# Designing a nanobody against a bacterial endonuclease

The target is a bacterial endonuclease, or possibly one domain of it: MHSYFVYIVSSRSRNLYTGVTNDLERRISQHKRGLVPGFTKHYRIHRLVYYEEFGDVRAAIEREKQVKHWNRQKRLALIEAQNPTWKDLTEFLFPKFKRTD

The starting nanobody, numbered sequentially rather than by an antibody scheme: QVQLVESGGGVVQAGGSLRLSCAASGSISSYGLLAWYRQAPGNVRRLVAAISSRSGSANYEDSVRGRFTISRDNAENTVSLQMNSLKPEDTAIYYCNVMGGPASSSQPGSSWGQGTQVTVSS

Predicted structure:
């Protein structure tokens, strides 16, 4: 079984980027390390605020295109329905990002 | 679409313990992140604890770290929150939530429970 992810990353000032990947942990790690060139690196957009998982790559690509065409307010509503406090979901999903006490 | 039902809330003295349970009508293993939120009167709903359904790794808001433990049972389709050393500040409606599940172009909104009230008396 193959998994595909449509995800939204955010800067602290809520500048948004939508992407698609077959390896969410690796992709978010690349964003956080500044290894994805262009817009997200320049504006430090690396906080994972939303994602969806798909079993079908064509459905994931179609969804990414759909979300990318939405205006900002519609994307904010999508994020806030699931993540009203805008937490970086990375540390909740992946052990290597977990904060230690 | 999974349905979530919380239970285990109630009134407890400060320093006491409660265990919340969330029963799902379907497979929780299909969702990448399982969580408990809470909403105190006059406040926004805030994330309290979350657990990755795949790795079992858990994380917590700072105010509950060391006192609360989230767990899941994929075979029983339940998510639980053990709450120890309760304080009056923990008084809130507690909500179960699942995220990051299978999606389609017409996926419904988030799956939330109805909530269960926790009241901690001093």
């Amino acid at each position: 079984m193959h998994s595909y992810f449509v995800y939204i990353v955010s800067s602290r000032s809520r500048n948004l980027y939508t992407g698609v990947t077959n390896d969410l942990e690796r992709r978010i790690s690349q964003h956080k390390r500044g290894l994805v060139p262009g817009f997200t690196k320049h504006y430090r957009i690396h906080r994972l605020v939303y994602y969806e998982e798909f079993g079908d790559v064509r459905a994931a690509i179609e969804r990414e295109k759909q979300v990318k065409h939405w205006n900002r307010q519609k994307r904010l509503a999508l994020i806030e329905a699931q993540n009203p406090t805008w937490k970086d979901l990375t540390e909740f999903l992946f052990p290597k990002f977990k904060r230690t006490d | 679409q999974v349905q979530l039902v919380e239970s285990g809330g109630g009134v407890v003295q400060a320093g006491g313990s409660l265990r919340l349970s969330c029963a799902a009508s379907g497979s929780i293993s299909s969702y990448g992140l399982l969580a408990w939120y809470r909403q105190a009167p006059g406040n926004v709903r805030r994330l309290v604890a979350a657990i990755s359904s795949r790795s079992g790794s858990a994380n917590y808001e700072d105010s509950v770290r060391g006192r609360f433990t989230i767990s899941r049972d994929n075979a029983e389709n339940t998510v639980s929150l053990q709450m120890n050393s309760l304080k009056p500040e923990d008084t809130a409606i507690y909500y179960c939530n699942v995220m990051g599940g299978p999606a389609s172009s017409s996926q419904p909104g988030s799956s939330w429970g109805q909530g269960t009230q926790v009241t901690v008396s001093s």

Every structure and binding effect described here is computed, not measured.

## 1. G32K, L33S, S52A and A58P

What happens when the nanobody takes G32K and L33S in CDR1 along with S52A and A58P in CDR2? The set is predicted to diminish binding. Neither this design nor the start docks reliably, so contacts cannot explain the difference. The start remains the incumbent.

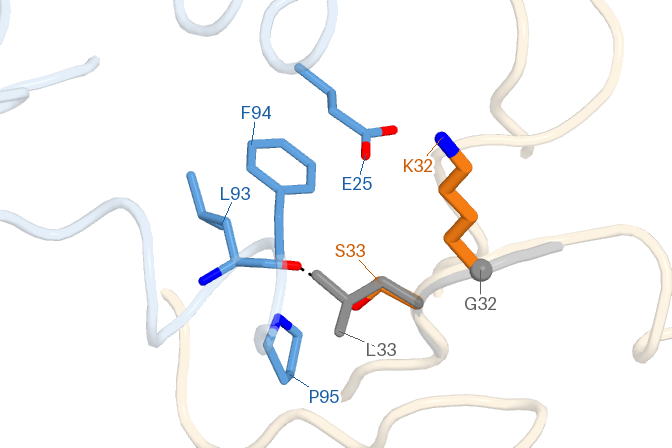
L33S and G32K near target E25, L93, F94 and P95, with the old binder overlaid on the new pose, old side chains gray, new ones orange and target residues blue. In every panel, a dashed line is a polar contact in that particular model; the text follows the consensus of the predictions, so the two can differ.

## 2. G32S

Does G32S, alone in CDR1, make a difference? Predicted binding stays about the same. Serine adds a small polar side chain, but the nanobody still finds no convincing position on the target, and the incumbent stands.

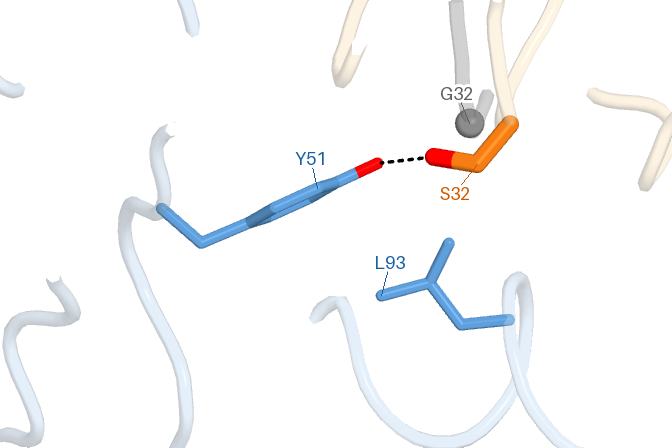
G32S with target Y51 and L93.

## 3. A103G

How much can one methyl group matter, as in A103G in CDR3? This substitution is expected to enhance affinity greatly. The nanobody now docks in a defined way, with the backbone of G103 hydrogen-bonded to the backbone of E53 on a target strand. Glycine probably lets the loop bend and approach closely enough to pair. This design becomes the incumbent.

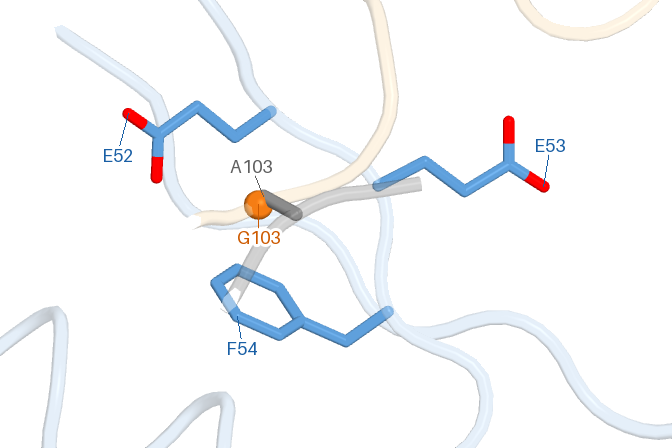
A103G with target E52, E53 and F54.

## 4. L33M

Can one hydrophobic residue replace another in CDR1, through L33M? The modelled interaction gets weaker. Leucine rests against the target's helical L89, F92 and L93, whereas methionine reaches only the latter two. The nanobody also shifts, and its Y37 and W112 leave target P84. Branched leucine seems to fit this patch better than a flexible chain, and it stays.

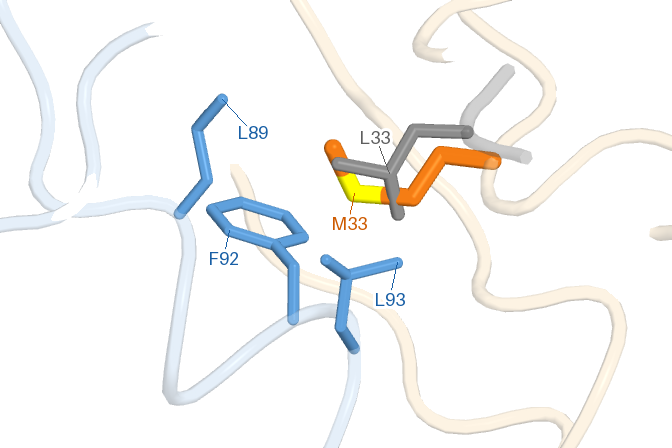
L33M with target L89, F92 and L93.

## 5. S57K

What does a positive charge do in CDR2, with S57K? It is expected to hurt. Serine hydrogen-bonds to K98 in a target loop, and lysine gives that up to lie against target P95. Nanobody M99 gains contact with target L89, but the lost bond, and perhaps repulsion between the lysines, appears to matter more. The incumbent is unchanged.

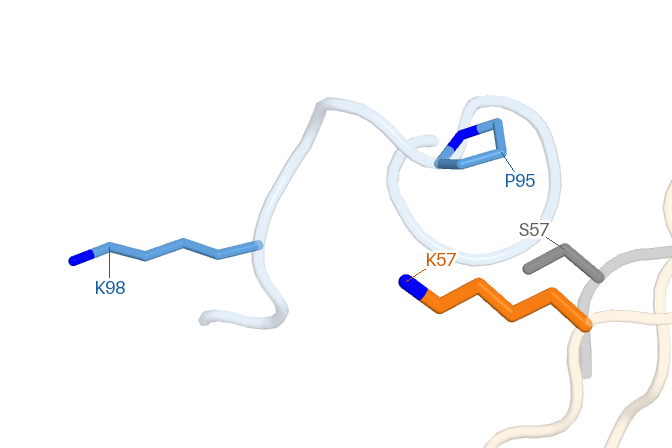
S57K with target P95 and K98.

## 6. P108L

How does CDR3 respond to P108L? The substitution is expected to reduce affinity. Proline sits against L78 on a target helix, which leucine only grazes. New contacts from nanobody N59 to the target's E91 backbone and from M99 to target L89 do not compensate. The rigid ring may hold the loop in place, and P108 is kept.

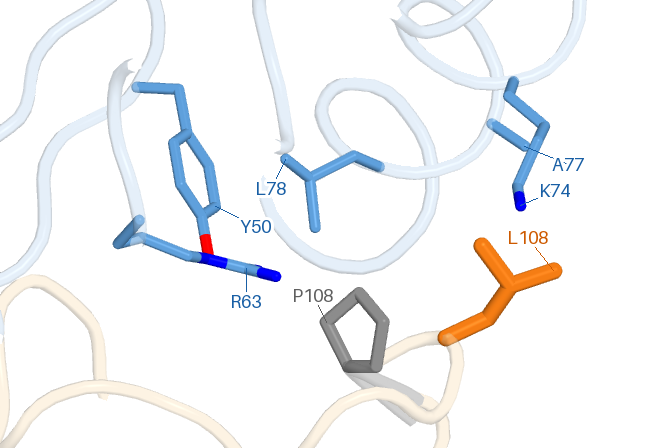
P108L with target Y50, R63, K74, A77 and L78.

## 7. N97Y, G103L, S104G and P108K

What follows from combining N97Y, G103L, S104G and P108K in CDR3? Together they are predicted to diminish binding sharply, and the docking becomes unreliable. In the incumbent, N97 hydrogen-bonds to the target's Q82 backbone, G103 pairs with target E53, the S104 backbone bonds to target R63, and P108 meets target L78. With all these disturbed at once, no single substitution can be blamed. None is carried forward.

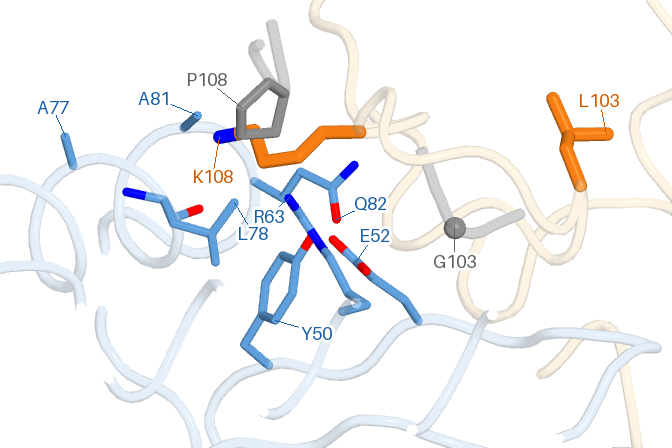
P108K and G103L overlaid on the earlier pose, with target residues including E52, R63, L78 and Q82.

## 8. G100R

Suppose CDR3 takes G100R instead? The modelled interaction weakens. Glycine lies lightly against target Y51 and Q82, while arginine finds no lasting partner and the nanobody shifts. Its S110 gains a hydrogen bond to target Q82, but G101 loses its backbone pairing with target E53, and P108 and W112 leave target L78 and P84. The bulk probably displaces the loop, so glycine stays.

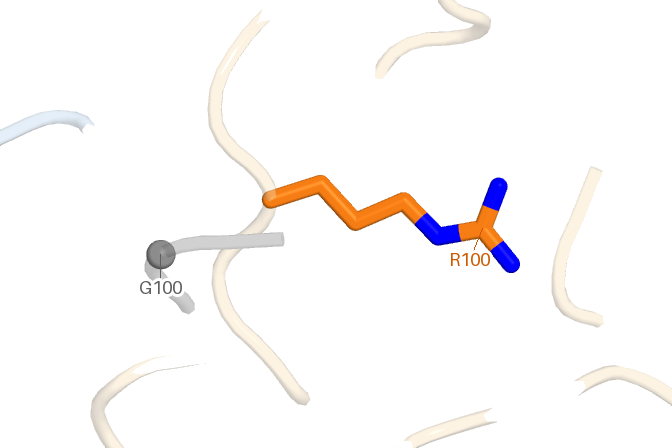
G100R with the old binder overlaid on the new pose and no target residue close enough to draw.

## 9. G32T

What about G32T in CDR1? It is expected to hurt badly. Glycine just brushes target Y51 and L93, and with threonine the nanobody no longer docks dependably. There may be too little room for a branched side chain. The neutral result for serine says little about that space, since it came from a design without a settled position. The incumbent holds.

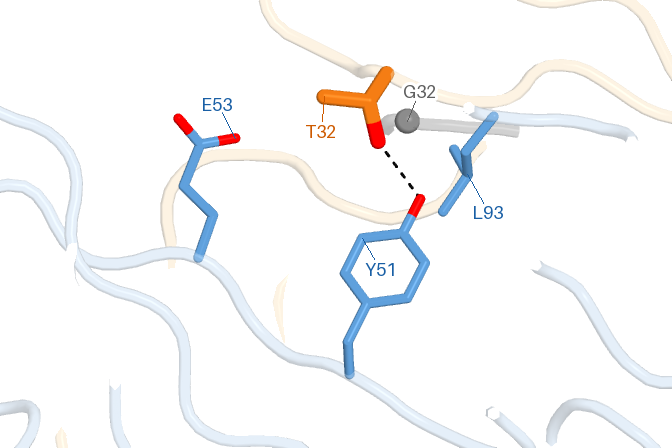
G32T with target Y51, E53 and L93.

## 10. S57Y

How does an aromatic ring fare in CDR2, with S57Y? It is predicted to boost binding. Serine's hydrogen bond to target K98 goes, but tyrosine bonds to the target's E91 backbone and lies along F92, L93, F94 and P95. A broad, uncharged ring plausibly covers this hydrophobic stretch as neither serine nor lysine can.

Elsewhere, nanobody N59 also bonds to the E91 backbone, Y37 moves from target P84 to Q82, and R46 meets target T85, while L33 and L47 lose target L89 and K87. This design is the new incumbent.

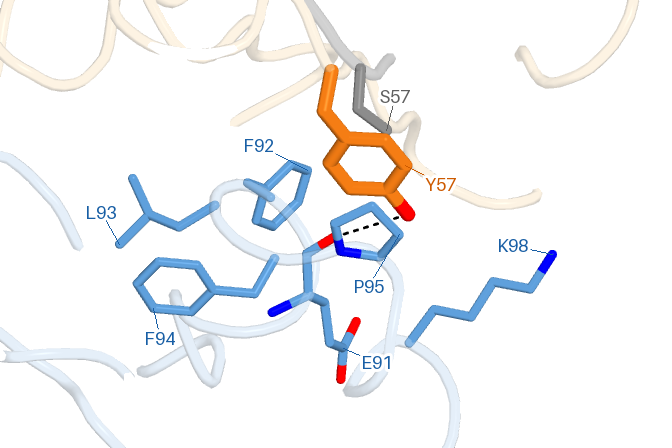
S57Y with target E91, F92, L93, F94, P95 and K98.

## 11. R54L

What comes of R54L, a hydrophobic substitution in the same loop? It is expected to reduce affinity. Arginine forms a salt bridge with target E53, which leucine trades for contact with target F94. Nanobody G103 regains its E53 pairing and W112 meets target P84, but Y37, R46 and Y57 lose target Q82, T85 and F92, respectively. The charge pair seems the more valuable option, and R54 remains.

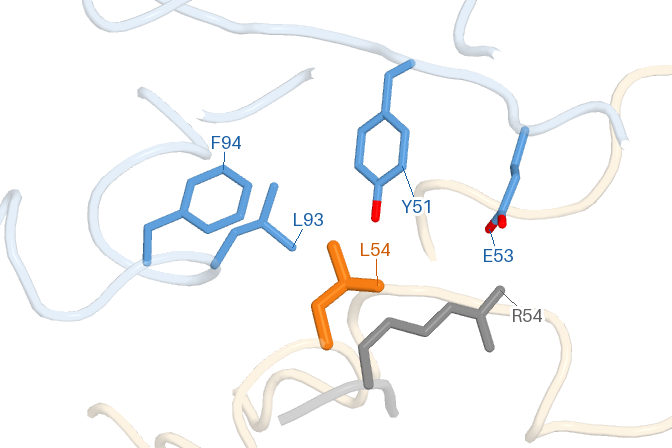
R54L with target Y51, E53, L93 and F94.

## 12. G103H

And if CDR3 receives G103H? The modelled interaction gets weaker. In this incumbent, glycine only skims target E52, E53, F54 and R63. Histidine presses against E52, but nanobody G101 loses its backbone bond to target E53. As with alanine, a side chain here seems to hinder the loop's approach to the strand. Glycine is retained.

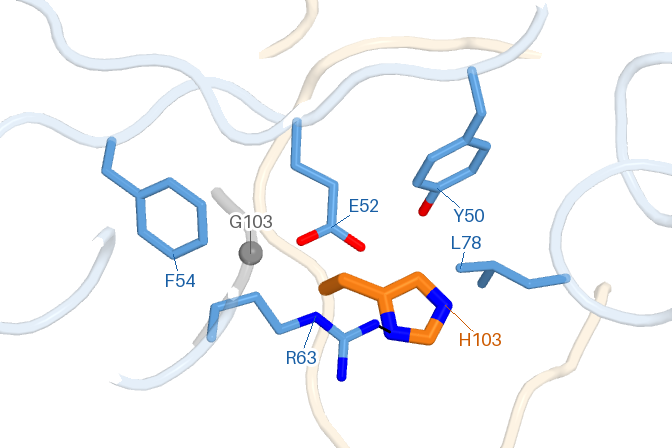
G103H with target Y50, E52, F54, R63 and L78.

## 13. V98L

Does the extra carbon of V98L matter near the base of CDR3? It is predicted to diminish binding. The valine backbone hydrogen-bonds to target Q82, which leucine only brushes. Valine favors an extended backbone and may thereby keep that bond aligned. The incumbent keeps V98.

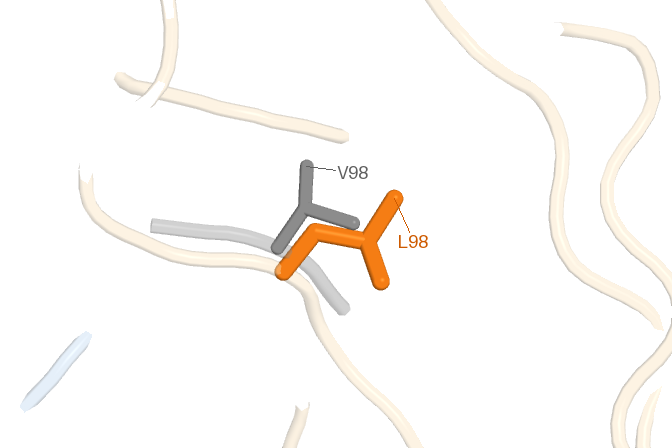
V98L, with no target residue close enough to draw.

## 14. S52N, S104G, Q107P and G109E

What results from S52N in CDR2 together with S104G, Q107P and G109E in CDR3? The combination is expected to help. N52 hydrogen-bonds to the backbone of target L93, where serine only grazed F92 and L93. G104 lightly meets target E52, F54 and R63, where serine had no stable contact. Position 107 still has no steady partner, and 109 exchanges a faint touch on target A81 for one on Q82.

Nanobody L33 recovers target L89, Y37 regains target P84 at the expense of packing against Q82, and G103 pairs with target E53 as G100 lets go. The credit cannot be divided among the substitutions, and all pass into the new incumbent.

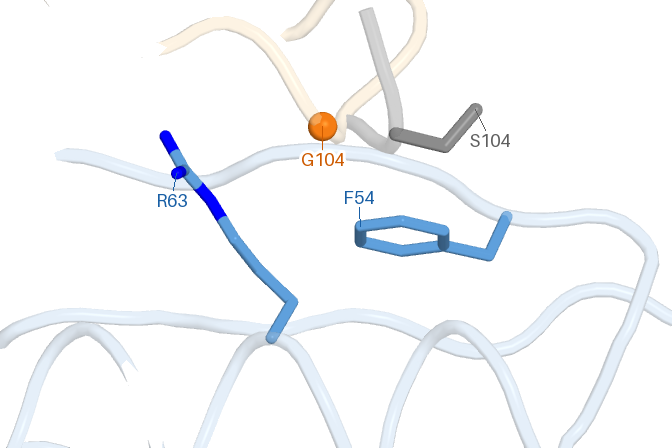
S104G with target F54 and R63.

## 15. S30N

Does asparagine change anything in CDR1, with S30N? Predicted affinity is essentially unchanged. Neither side chain engages the target consistently, which probably explains the indifference. The incumbent keeps serine.

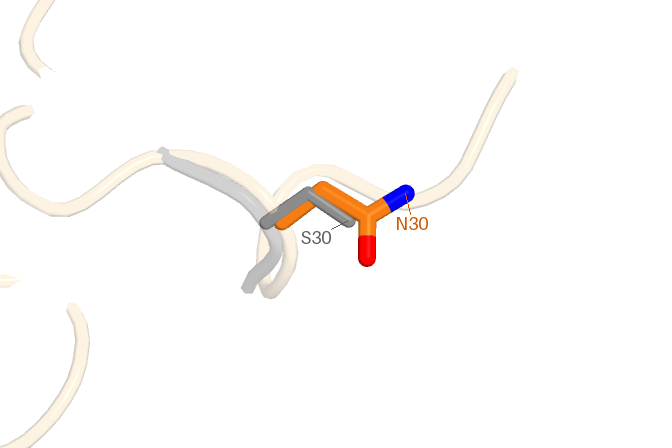
S30N, with no target residue near enough to show.

## 16. L33N, G100I, G104E and E109H

How does L33N in CDR1 combine with G100I, G104E and E109H in CDR3? The modelled interaction gets much weaker, and no reliable docking survives. L33 had covered target L89, F92 and L93. G100 had skimmed target Y51 and E53, G104 target E52, F54 and R63, and E109 target Q82. A polar group on the hydrophobic patch and bulk beside the strand are both plausible causes, but neither is isolated. The incumbent stays.

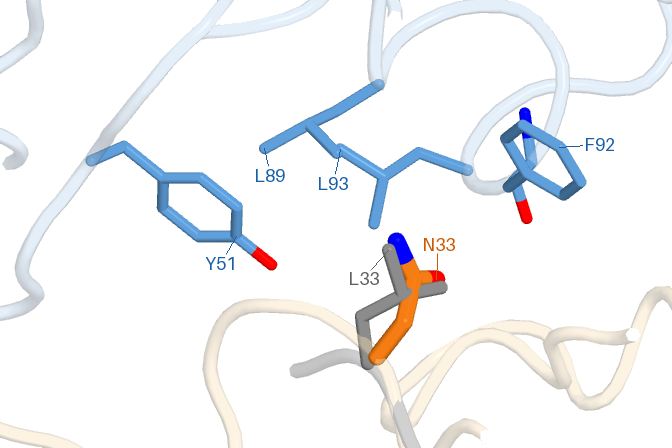
L33N overlaid on the earlier pose, with target Y51, L89, F92 and L93.

## What the target wants

Design 14 is the best overall, carrying S52N, S57Y, A103G, S104G, Q107P and G109E: QVQLVESGGGVVQAGGSLRLSCAASGSISSYGLLAWYRQAPGNVRRLVAAINSRSGYANYEDSVRGRFTISRDNAENTVSLQMNSLKPEDTAIYYCNVMGGPGGSSPPESSWGQGTQVTVSS

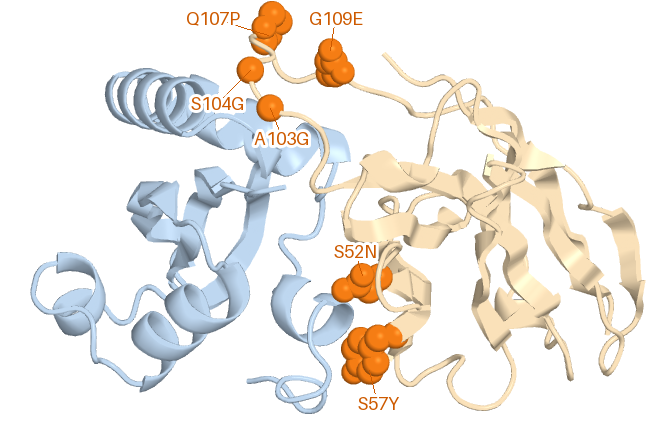
The final complex, with the target pale blue, the nanobody pale orange and side chains that differ from the start as orange spheres.

This design is predicted to bind far better than the start, though its modelled interface is only moderately certain.

Over the target's L89 to P95 stretch, the predictions favor well-fitted hydrophobic cover, notably leucine at nanobody position 33 and tyrosine at 57, supported by L47, A50 and M99. Polar groups on N52, Y57 and N59 bond to the target's backbone at its edges.

Along the target's E53 strand, they favor a close backbone approach, with nanobody G101 and G103 pairing to it and R54 supplying a salt bridge. Nanobody V98, Y37 and W112 hold the region around target Q82, and P108 rests on target L78. Nanobody S105, S106 and E61 also meet target R63, W70 and K87, respectively, though these positions are never varied.

The predictions argue against adding bulk at nanobody G32, G100 or G103, putting lysine at 57, or giving up the charge at 54. Even modest hydrophobic swaps at L33, V98 and P108 are expected to hurt, so this target appears to reward exact fit more than added size.